# Swap by swap: a minibinder against a DUF7575 domain-containing protein

The starting design is a 91-residue minibinder that lays its second and third helices, plus a loop, against its target, a DUF7575 domain-containing protein. All structures and binding changes here are computed, not measured.

Target: MARCARCGGQVDERYRFCPWCAARQRSKIVEFFSPHPRDAGKALRVSRYLTDDPHVRFSVWNETGTAESAVSLTQQEAVRLARFLKPVRPPVSLRAVARQAVGRRRLRRPTRTG

Starting design: GNMSKKSRKKLLKSISRKVKRMIIIAEMAVDALKEDEDPKDFLEELKALEKRVEKLLKSNASESQVKKVYKYFKKLEGEVKKYAEFVRNQQ

Folding the sequences together gives this model.
Amino acid sequence: MARCARCGGQVDERYRFCPWCAARQRSKIVEFFSPHPRDAGKALRVSRYLTDDPHVRFSVWNETGTAESAVSLTQQEAVRLARFLKPVRPPVSLRAVARQAVGRRRLRRPTRTG
Amino acid sequence: GNMSKKSRKKLLKSISRKVKRMIIIAEMAVDALKEDEDPKDFLEELKALEKRVEKLLKSNASESQVKKVYKYFKKLEGEVKKYAEFVRNQQ
């Protein structure tokens, strides 16, 4: 039992959003990420805490629905991780080779000896 | 613009159908994450939305009421998509 800080409406404390104005109610945001097929059967849960001590917690969940391990990053480290995860362009030589192959339409495939 | 009574009911029926599907996904997430209370709380939030939409369908819901519930529904729909991907990959 709480009141929405944005509109004053009565909101269940468990709700993620205010039913009346749709404002976010919780100081915790959770996202699930599917693993690479190498790690099939696991899931990465990421929680962002928007509290006075902001931080991000990562946890690995197994097929039985329990957490195997977890670690929290400070806000500073979470920002650094976000920058690290931004896409990296392939090396220029690889892009140049790919452009040449498409333009020539004579790409030879390696022969496999079985 | 001003929504007609027929348009408001049509939108509410669409929301109702989608919320029912969202509840199924949330139930699957609860089963897949048995030790996590977060999906259970979310399922209760979705069930409350379902009841609210059914009530609005049985009443002469105003344009304002429909717009507010639609905005709220879109927020919960976005959260369900996070679980939908996860649940699919657990099968």

The two helices flank a target loop running from Arg14 to Ala22, with binder Tyr72, Lys75, Leu76 and Glu79 gathered around target Phe17. The binder's loop and the end of helix 3 reach strands carrying target Phe32, Arg45 and Trp61.

Each mutant is built on the running best and compared with it. Residues belong to the binder unless marked as the target's.

## Asp38Glu

What does glutamate in place of Asp38, on helix 2, do?

Prediction: Computed affinity rises, and this mutant becomes the running best. Aspartate forms salt bridges with target Arg16 and Arg26. Glutamate keeps the second, trades the first for target Lys28 and touches target Val30. Its extra carbon may give it better reach in this basic patch.

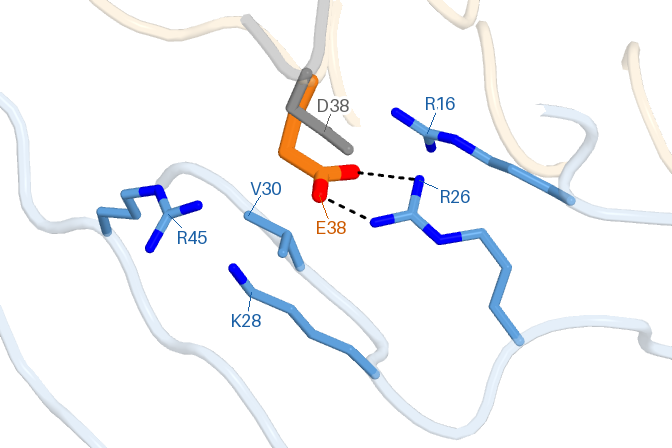
Asp38Glu (old side chain gray, new orange) with target Arg16, Arg26, Lys28, Val30 and Arg45 in blue. In every panel, a dashed line is a polar contact in that particular model; the text follows the consensus of the predictions, so the two can differ.

## Phe42Gln and Tyr72Val

How about glutamine in place of Phe42 on helix 2, with valine in place of Tyr72 on helix 3?

Prediction: Modelled affinity falls sharply. Glutamine only grazes target Arg16, where phenylalanine rested. Valine keeps target Pro19 and adds Ala22 but gives up Phe17 and Cys18. Losing either broad ring could loosen the hold on this loop.

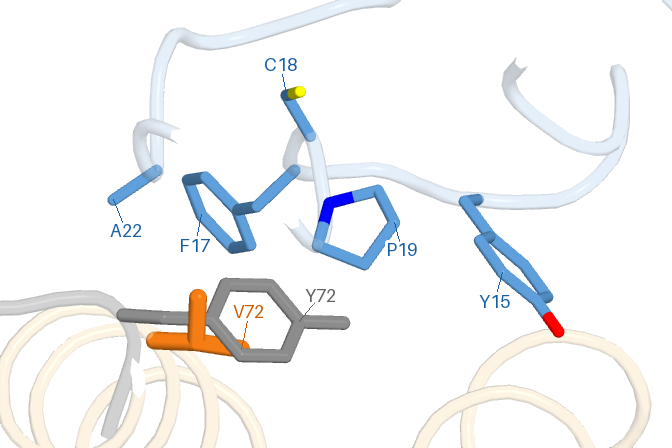
Tyr72Val with target Phe17, Cys18, Pro19 and Ala22.

## Leu33Tyr and Arg52Ser

What follows from tyrosine in place of Leu33 in the loop and serine in place of Arg52 on helix 2?

Prediction: Expected affinity plunges, and no reliable binding arrangement emerges. Leucine touched target Phe32, while arginine lay against target Trp20 and hydrogen-bonded to the Pro19 backbone. Serine is probably too short for that job, though tyrosine may share the blame.

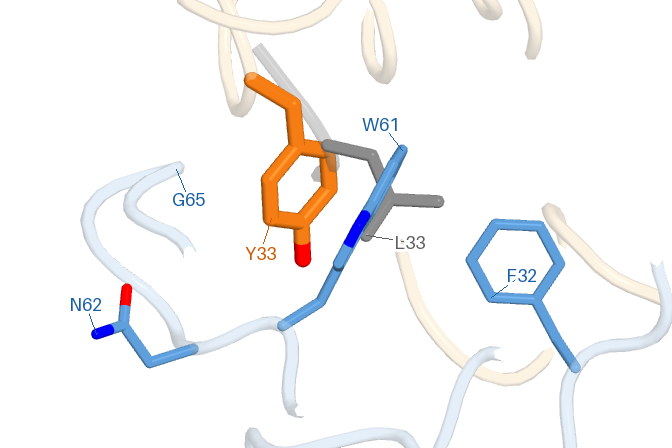
Leu33Tyr near target Phe32 and Trp61.

## Glu35Lys and Asp36Phe

What if the loop takes lysine in place of Glu35 and phenylalanine in place of Asp36?

Prediction: Predicted affinity rises, and both swaps carry forward. Aspartate's salt bridge to target Arg45 gives way to a ring lying against target Phe32, Arg45 and Trp61. Glu38 takes over that bridge, leaving target Arg26 and Lys28. Lysine touches target Gly65, where glutamate made a backbone hydrogen bond. Covering the aromatic patch plausibly helps, but neither swap is tested alone.

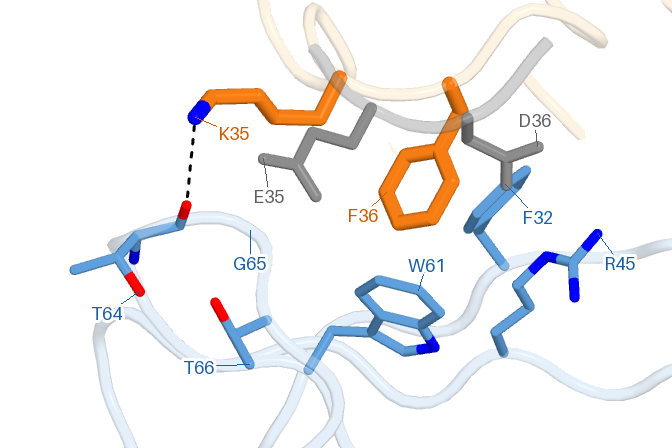
Asp36Phe and Glu35Lys with target Phe32, Arg45, Trp61 and Gly65.

## Glu38Asp and Gln90Met

How does aspartate in place of Glu38 fare alongside methionine in place of Gln90, at the end of helix 3?

Prediction: Computed affinity drops steeply. The shorter acid loses target Val30 and Arg45, and Phe36 also parts from that arginine. Methionine meets target Gly41, whereas glutamine brushed Ser34. Reach at position 38 again seems important, although methionine could contribute.

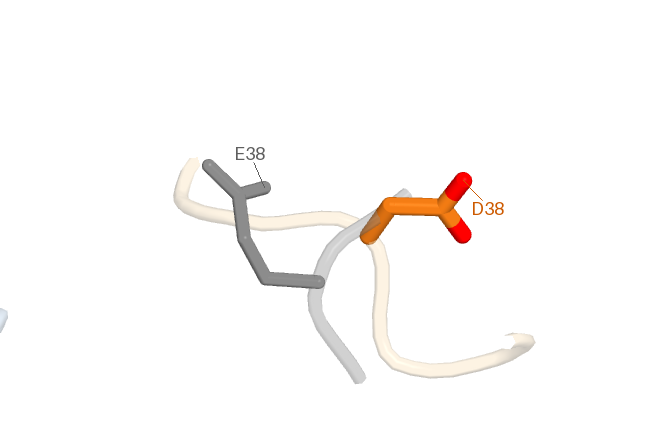
Glu38Asp, with the old binder overlaid on the new pose and no target residue near enough to draw.

## Asp41Asn

What does asparagine in place of Asp41, on helix 2, change?

Prediction: Modelled affinity falls. Both side chains touch target Arg14, but the neutral amide presumably attracts it less. Elsewhere, Phe36 loses target Arg45 and Pro39 loses target Phe32.

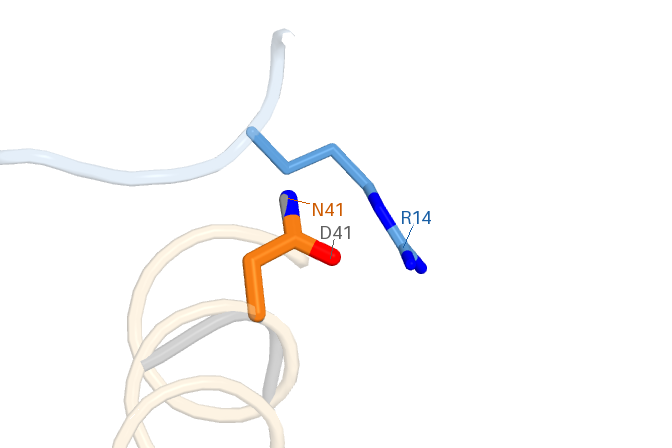
Asp41Asn overlaid beside target Arg14.

## Leu33Ile and Glu45Asp

What comes of isoleucine in place of Leu33, plus aspartate in place of Glu45 on helix 2?

Prediction: A large fall in predicted affinity, with the binder's placement uncertain. Glu45 leaned on target Tyr15 and hydrogen-bonded to the backbone of Arg16 and Phe17. Aspartate may not reach that far, and isoleucine's branching could also disturb the contact with target Phe32.

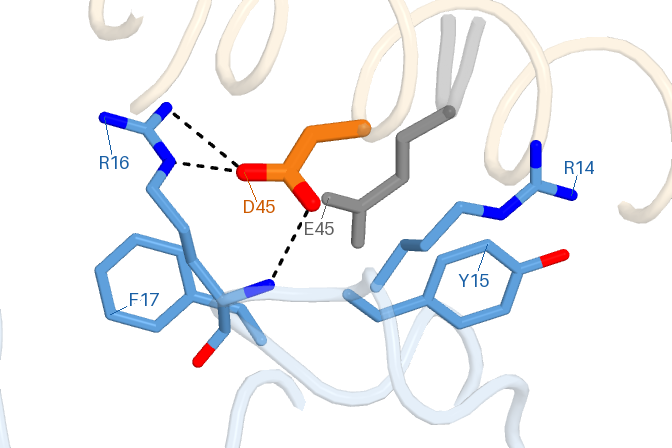
Glu45Asp with target Arg14 through Phe17.

## Glu37Gln and Asn89Asp

How about glutamine in place of Glu37 on helix 2 and aspartate in place of Asn89 on helix 3?

Prediction: Expected affinity falls. Position 37 has no lasting target contact in either form. Asparagine skimmed target Ser34, while aspartate gains a salt bridge to target Arg89. These contacts do not explain the decline.

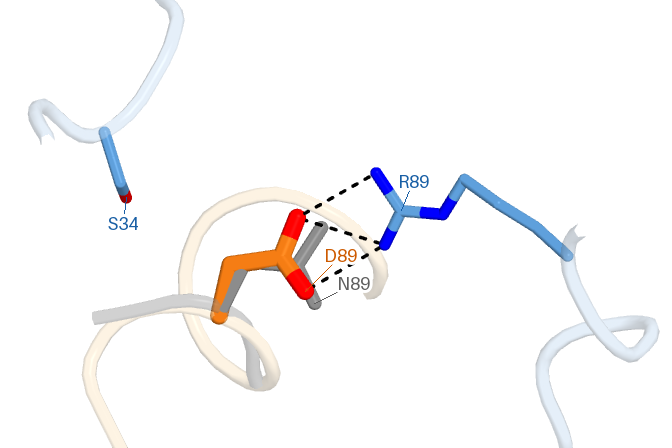
Asn89Asp overlaid near target Ser34 and Arg89.

## Lys82Leu

What happens with leucine in place of Lys82, on helix 3?

Prediction: Computed affinity falls a long way. Leucine still touches target Glu31 but cannot form lysine's salt bridge. The binder shifts, and its loop loses contacts with target Phe32, Arg45 and Gly65, suggesting that lysine helps position it.

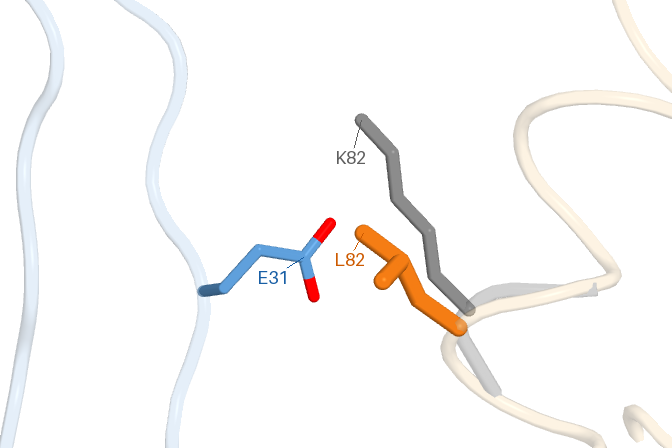
Lys82Leu overlaid beside target Glu31.

## Arg52Ile and Phe86Lys

What about isoleucine in place of Arg52, with lysine in place of Phe86 on helix 3?

Prediction: Modelled affinity tumbles, leaving no trustworthy pose. Isoleucine's side chain cannot hydrogen-bond to the target Pro19 backbone. Lysine puts a charge where a ring lay against target Phe32, Phe33 and Ser34. Either could be costly.

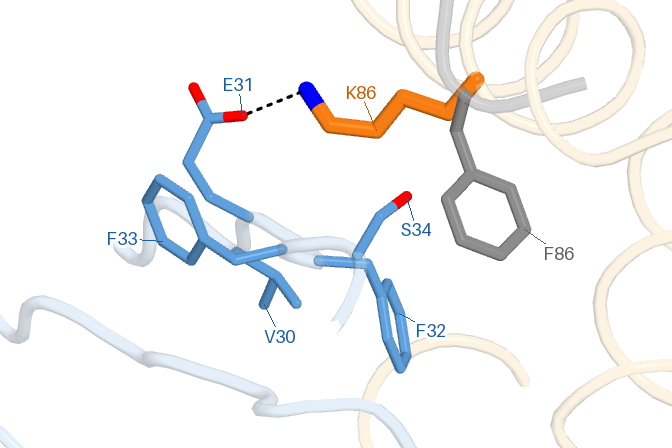
Phe86Lys with target Val30 through Ser34.

## Glu45Arg and Phe86Ile

Where do arginine in place of Glu45 and isoleucine in place of Phe86 lead?

Prediction: To much lower predicted affinity and an unresolved complex. Arginine cannot accept glutamate's hydrogen bonds from the target backbone, and it brings positive charge toward target Arg14 and Arg16. Isoleucine may also cover target Phe32 less well than a ring.

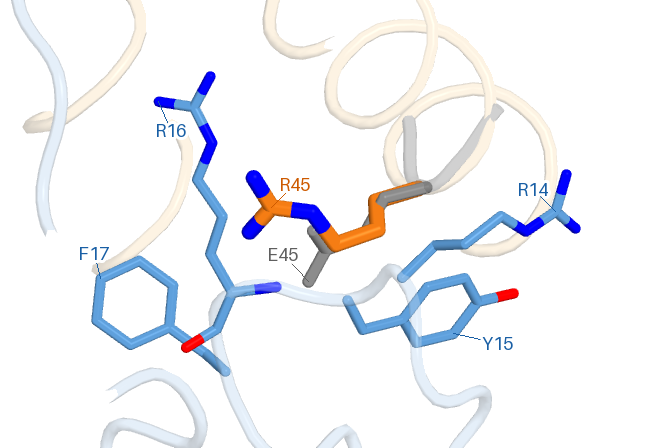
Glu45Arg laid onto the earlier pose, with target Arg14 through Phe17.

## Phe36Met and Glu45Asp

How does the binder respond to methionine in place of Phe36 and aspartate in place of Glu45?

Prediction: Expected affinity falls heavily, with no dependable pose to inspect. The mutant removes the ring beside target Phe32 and Trp61 and shortens the acid that held the target backbone, so both patches may suffer.

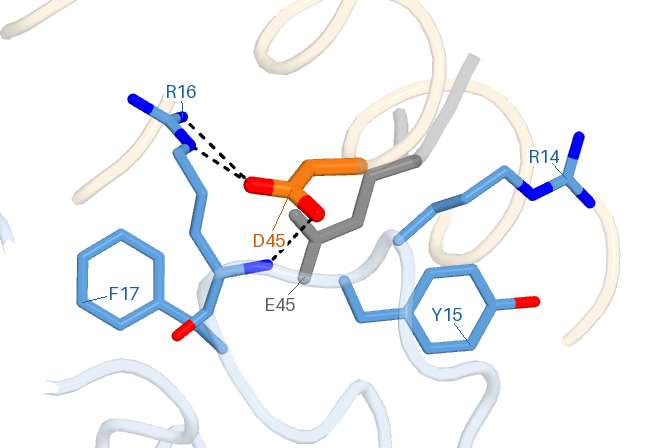
Glu45Asp beside target Tyr15, Arg16 and Phe17.

## Phe42Leu and Phe86Tyr

What do leucine in place of Phe42 and tyrosine in place of Phe86 bring?

Prediction: A rise in computed affinity, making this the running best. Leucine still rests on target Arg16, and tyrosine keeps the contacts with target Phe32, Phe33 and Ser34. The benefit may be indirect: Glu38 gains a backbone hydrogen bond with target Arg16, Asp41 pairs with target Arg26, and Tyr83 regains target Phe32 as Pro39 leaves it.

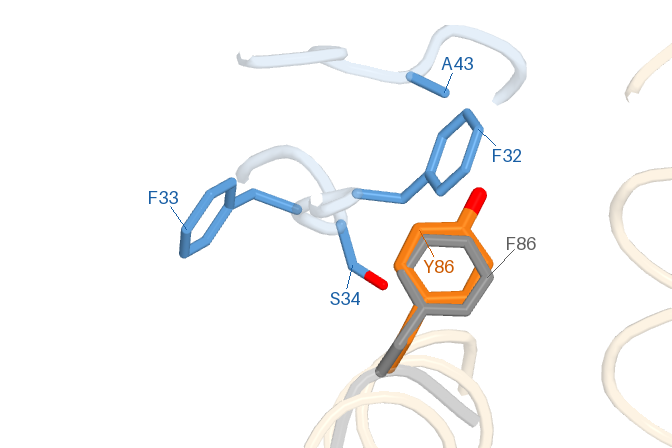
Phe86Tyr with target Phe32, Phe33, Ser34 and Ala43.

## Asp41Thr and Leu42Ala

What if helix 2 carries threonine in place of Asp41 and alanine in place of Leu42?

Prediction: Modelled affinity falls. Threonine touches target Arg14 and Tyr15 but forfeits the Arg26 salt bridge, and alanine no longer reaches target Arg16. Glu45 also loses its hydrogen bond to target Phe17, consistent with a looser grip on the loop.

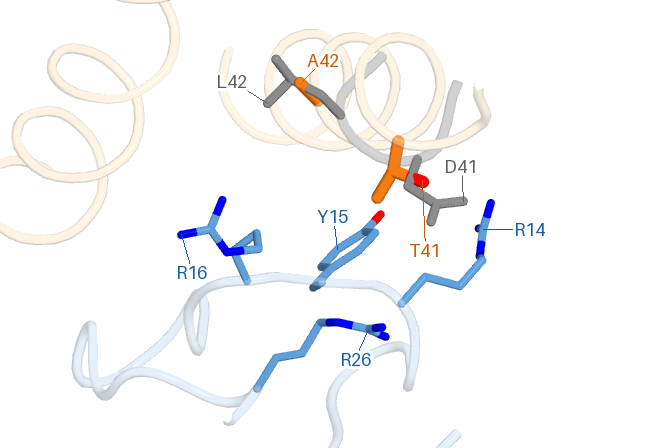
Asp41Thr and Leu42Ala with target Arg14, Tyr15, Arg16 and Arg26.

## Glu38Lys and Lys82Val

How do lysine in place of Glu38 and valine in place of Lys82 fare?

Prediction: Predicted affinity drops sharply, and the binder shifts. Lys38 touches target Glu31 and Phe32 but cannot pair with Arg45, while valine loses position 82's hold on target Glu31. Both the charge reversal and the shorter side chain are plausible causes.

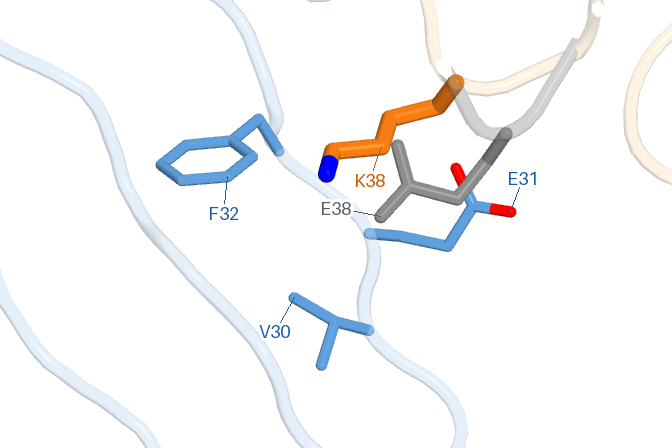
Glu38Lys overlaid near target Val30, Glu31 and Phe32.

## Glu79Lys

What does lysine in place of Glu79, on helix 3, do?

Prediction: Computed affinity plummets, and the binder cannot be placed with confidence. Glutamate lay against target Arg16 and Phe17, forming a salt bridge with the arginine. Reversing the charge probably turns that attraction into repulsion.

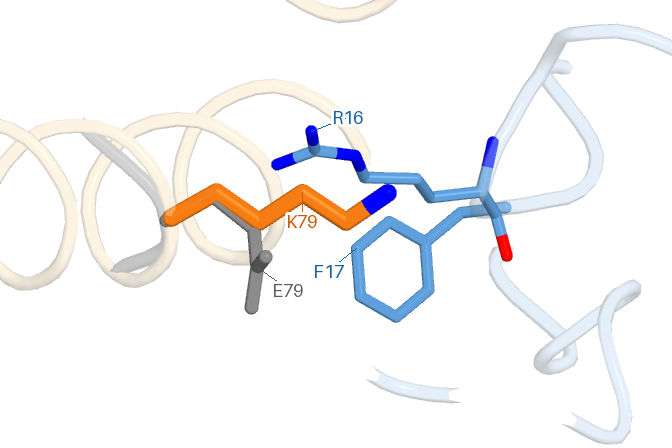
Glu79Lys laid onto the earlier pose, with target Arg16 and Phe17.

## Glu44Gln and Glu45Asp

What about glutamine in place of Glu44 and aspartate in place of Glu45, neighbors on helix 2?

Prediction: Expected affinity falls steeply, and the pose is uncertain. Glu44 hardly met target Arg14 and Tyr15, so suspicion rests on Glu45 and its bonds to the target backbone. Every mutant shortening it fares similarly, though none isolates the swap.

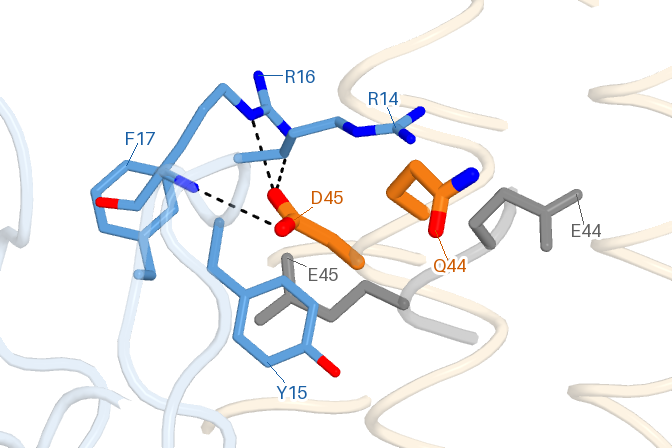
Glu45Asp and Glu44Gln with target Arg14 through Phe17.

## Pro39Trp and Tyr72Phe

What follows from tryptophan in place of Pro39, early in helix 2, and phenylalanine in place of Tyr72?

Prediction: Modelled affinity is far lower, with no convincing pose. Proline only brushed target Arg16 and Phe32, and bulky tryptophan may crowd them. Phenylalanine removes a hydroxyl from the ring beside target Phe17, Cys18 and Pro19. The effects cannot be separated.

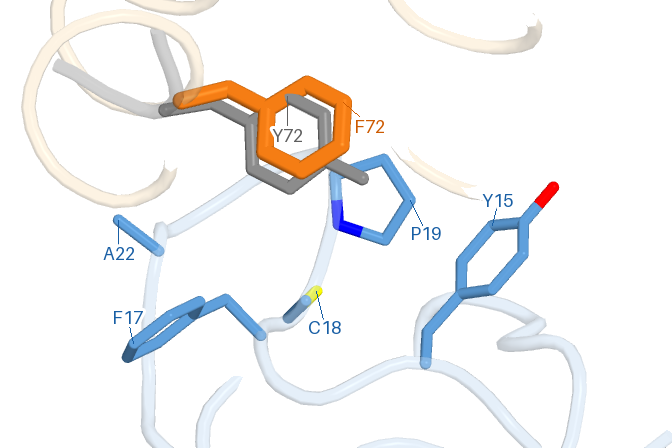
Tyr72Phe laid onto the earlier pose, with target Phe17, Cys18 and Pro19.

## Lys75Tyr

How does tyrosine in place of Lys75, on helix 3, turn out?

Prediction: Predicted affinity falls greatly. Tyrosine touches target Phe17 and Ala22, as lysine did, so the local contacts offer no explanation. Farther along, Tyr83 loses its hydrogen bond to target Arg16, which may contribute.

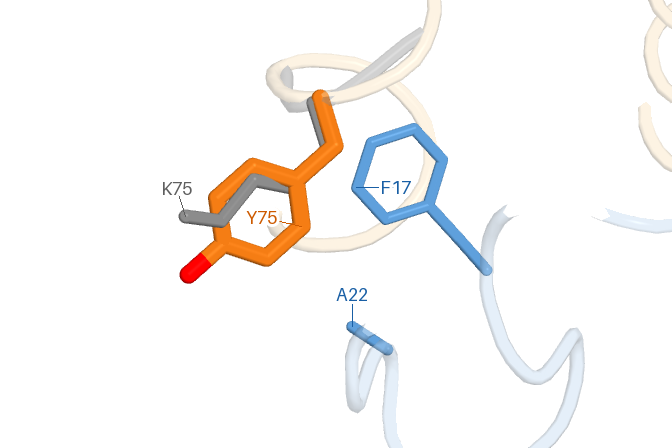
Lys75Tyr overlaid beside target Phe17 and Ala22.

## What this target wants

Best design overall: GNMSKKSRKKLLKSISRKVKRMIIIAEMAVDALKKFEEPKDLLEELKALEKRVEKLLKSNASESQVKKVYKYFKKLEGEVKKYAEYVRNQQ

It carries Glu35Lys, Asp36Phe, Asp38Glu, Phe42Leu and Phe86Tyr. Its predicted affinity is far above the starting design's, and its interface is modelled with confidence.

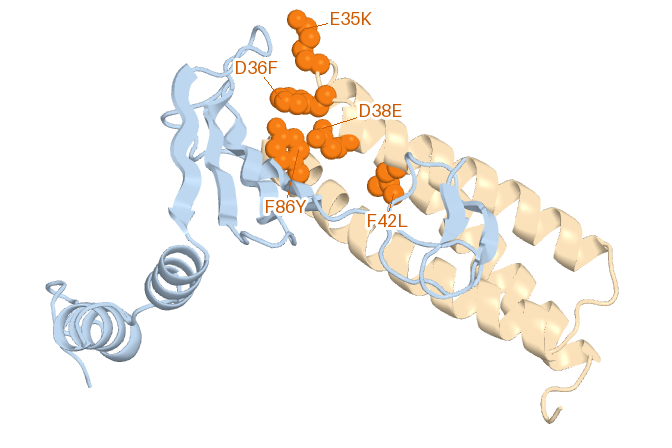
The final complex, with the target pale blue, the binder pale orange and side chains that differ from the start as orange spheres.

The predictions favor acids facing the target's arginines: Glu38 for target Arg45, Asp41 for target Arg26 and Glu79 for target Arg16. Length appears to matter too, with glutamate preferred at position 38 and at 45, where it holds the target backbone.

They also favor rings at positions 36 and 86 around target Phe32, and a sizable nonpolar side chain at 42 against target Arg16. Arg52 and Tyr72 look worth keeping beside target Pro19. All these preferences rest on paired swaps, so they are less certain.

The changes to avoid, by these predictions, are shortening, neutralizing or reversing those key acids, and putting leucine in place of Lys82 or tyrosine in place of Lys75. A greasier side chain can touch the same target residues and still lower computed affinity.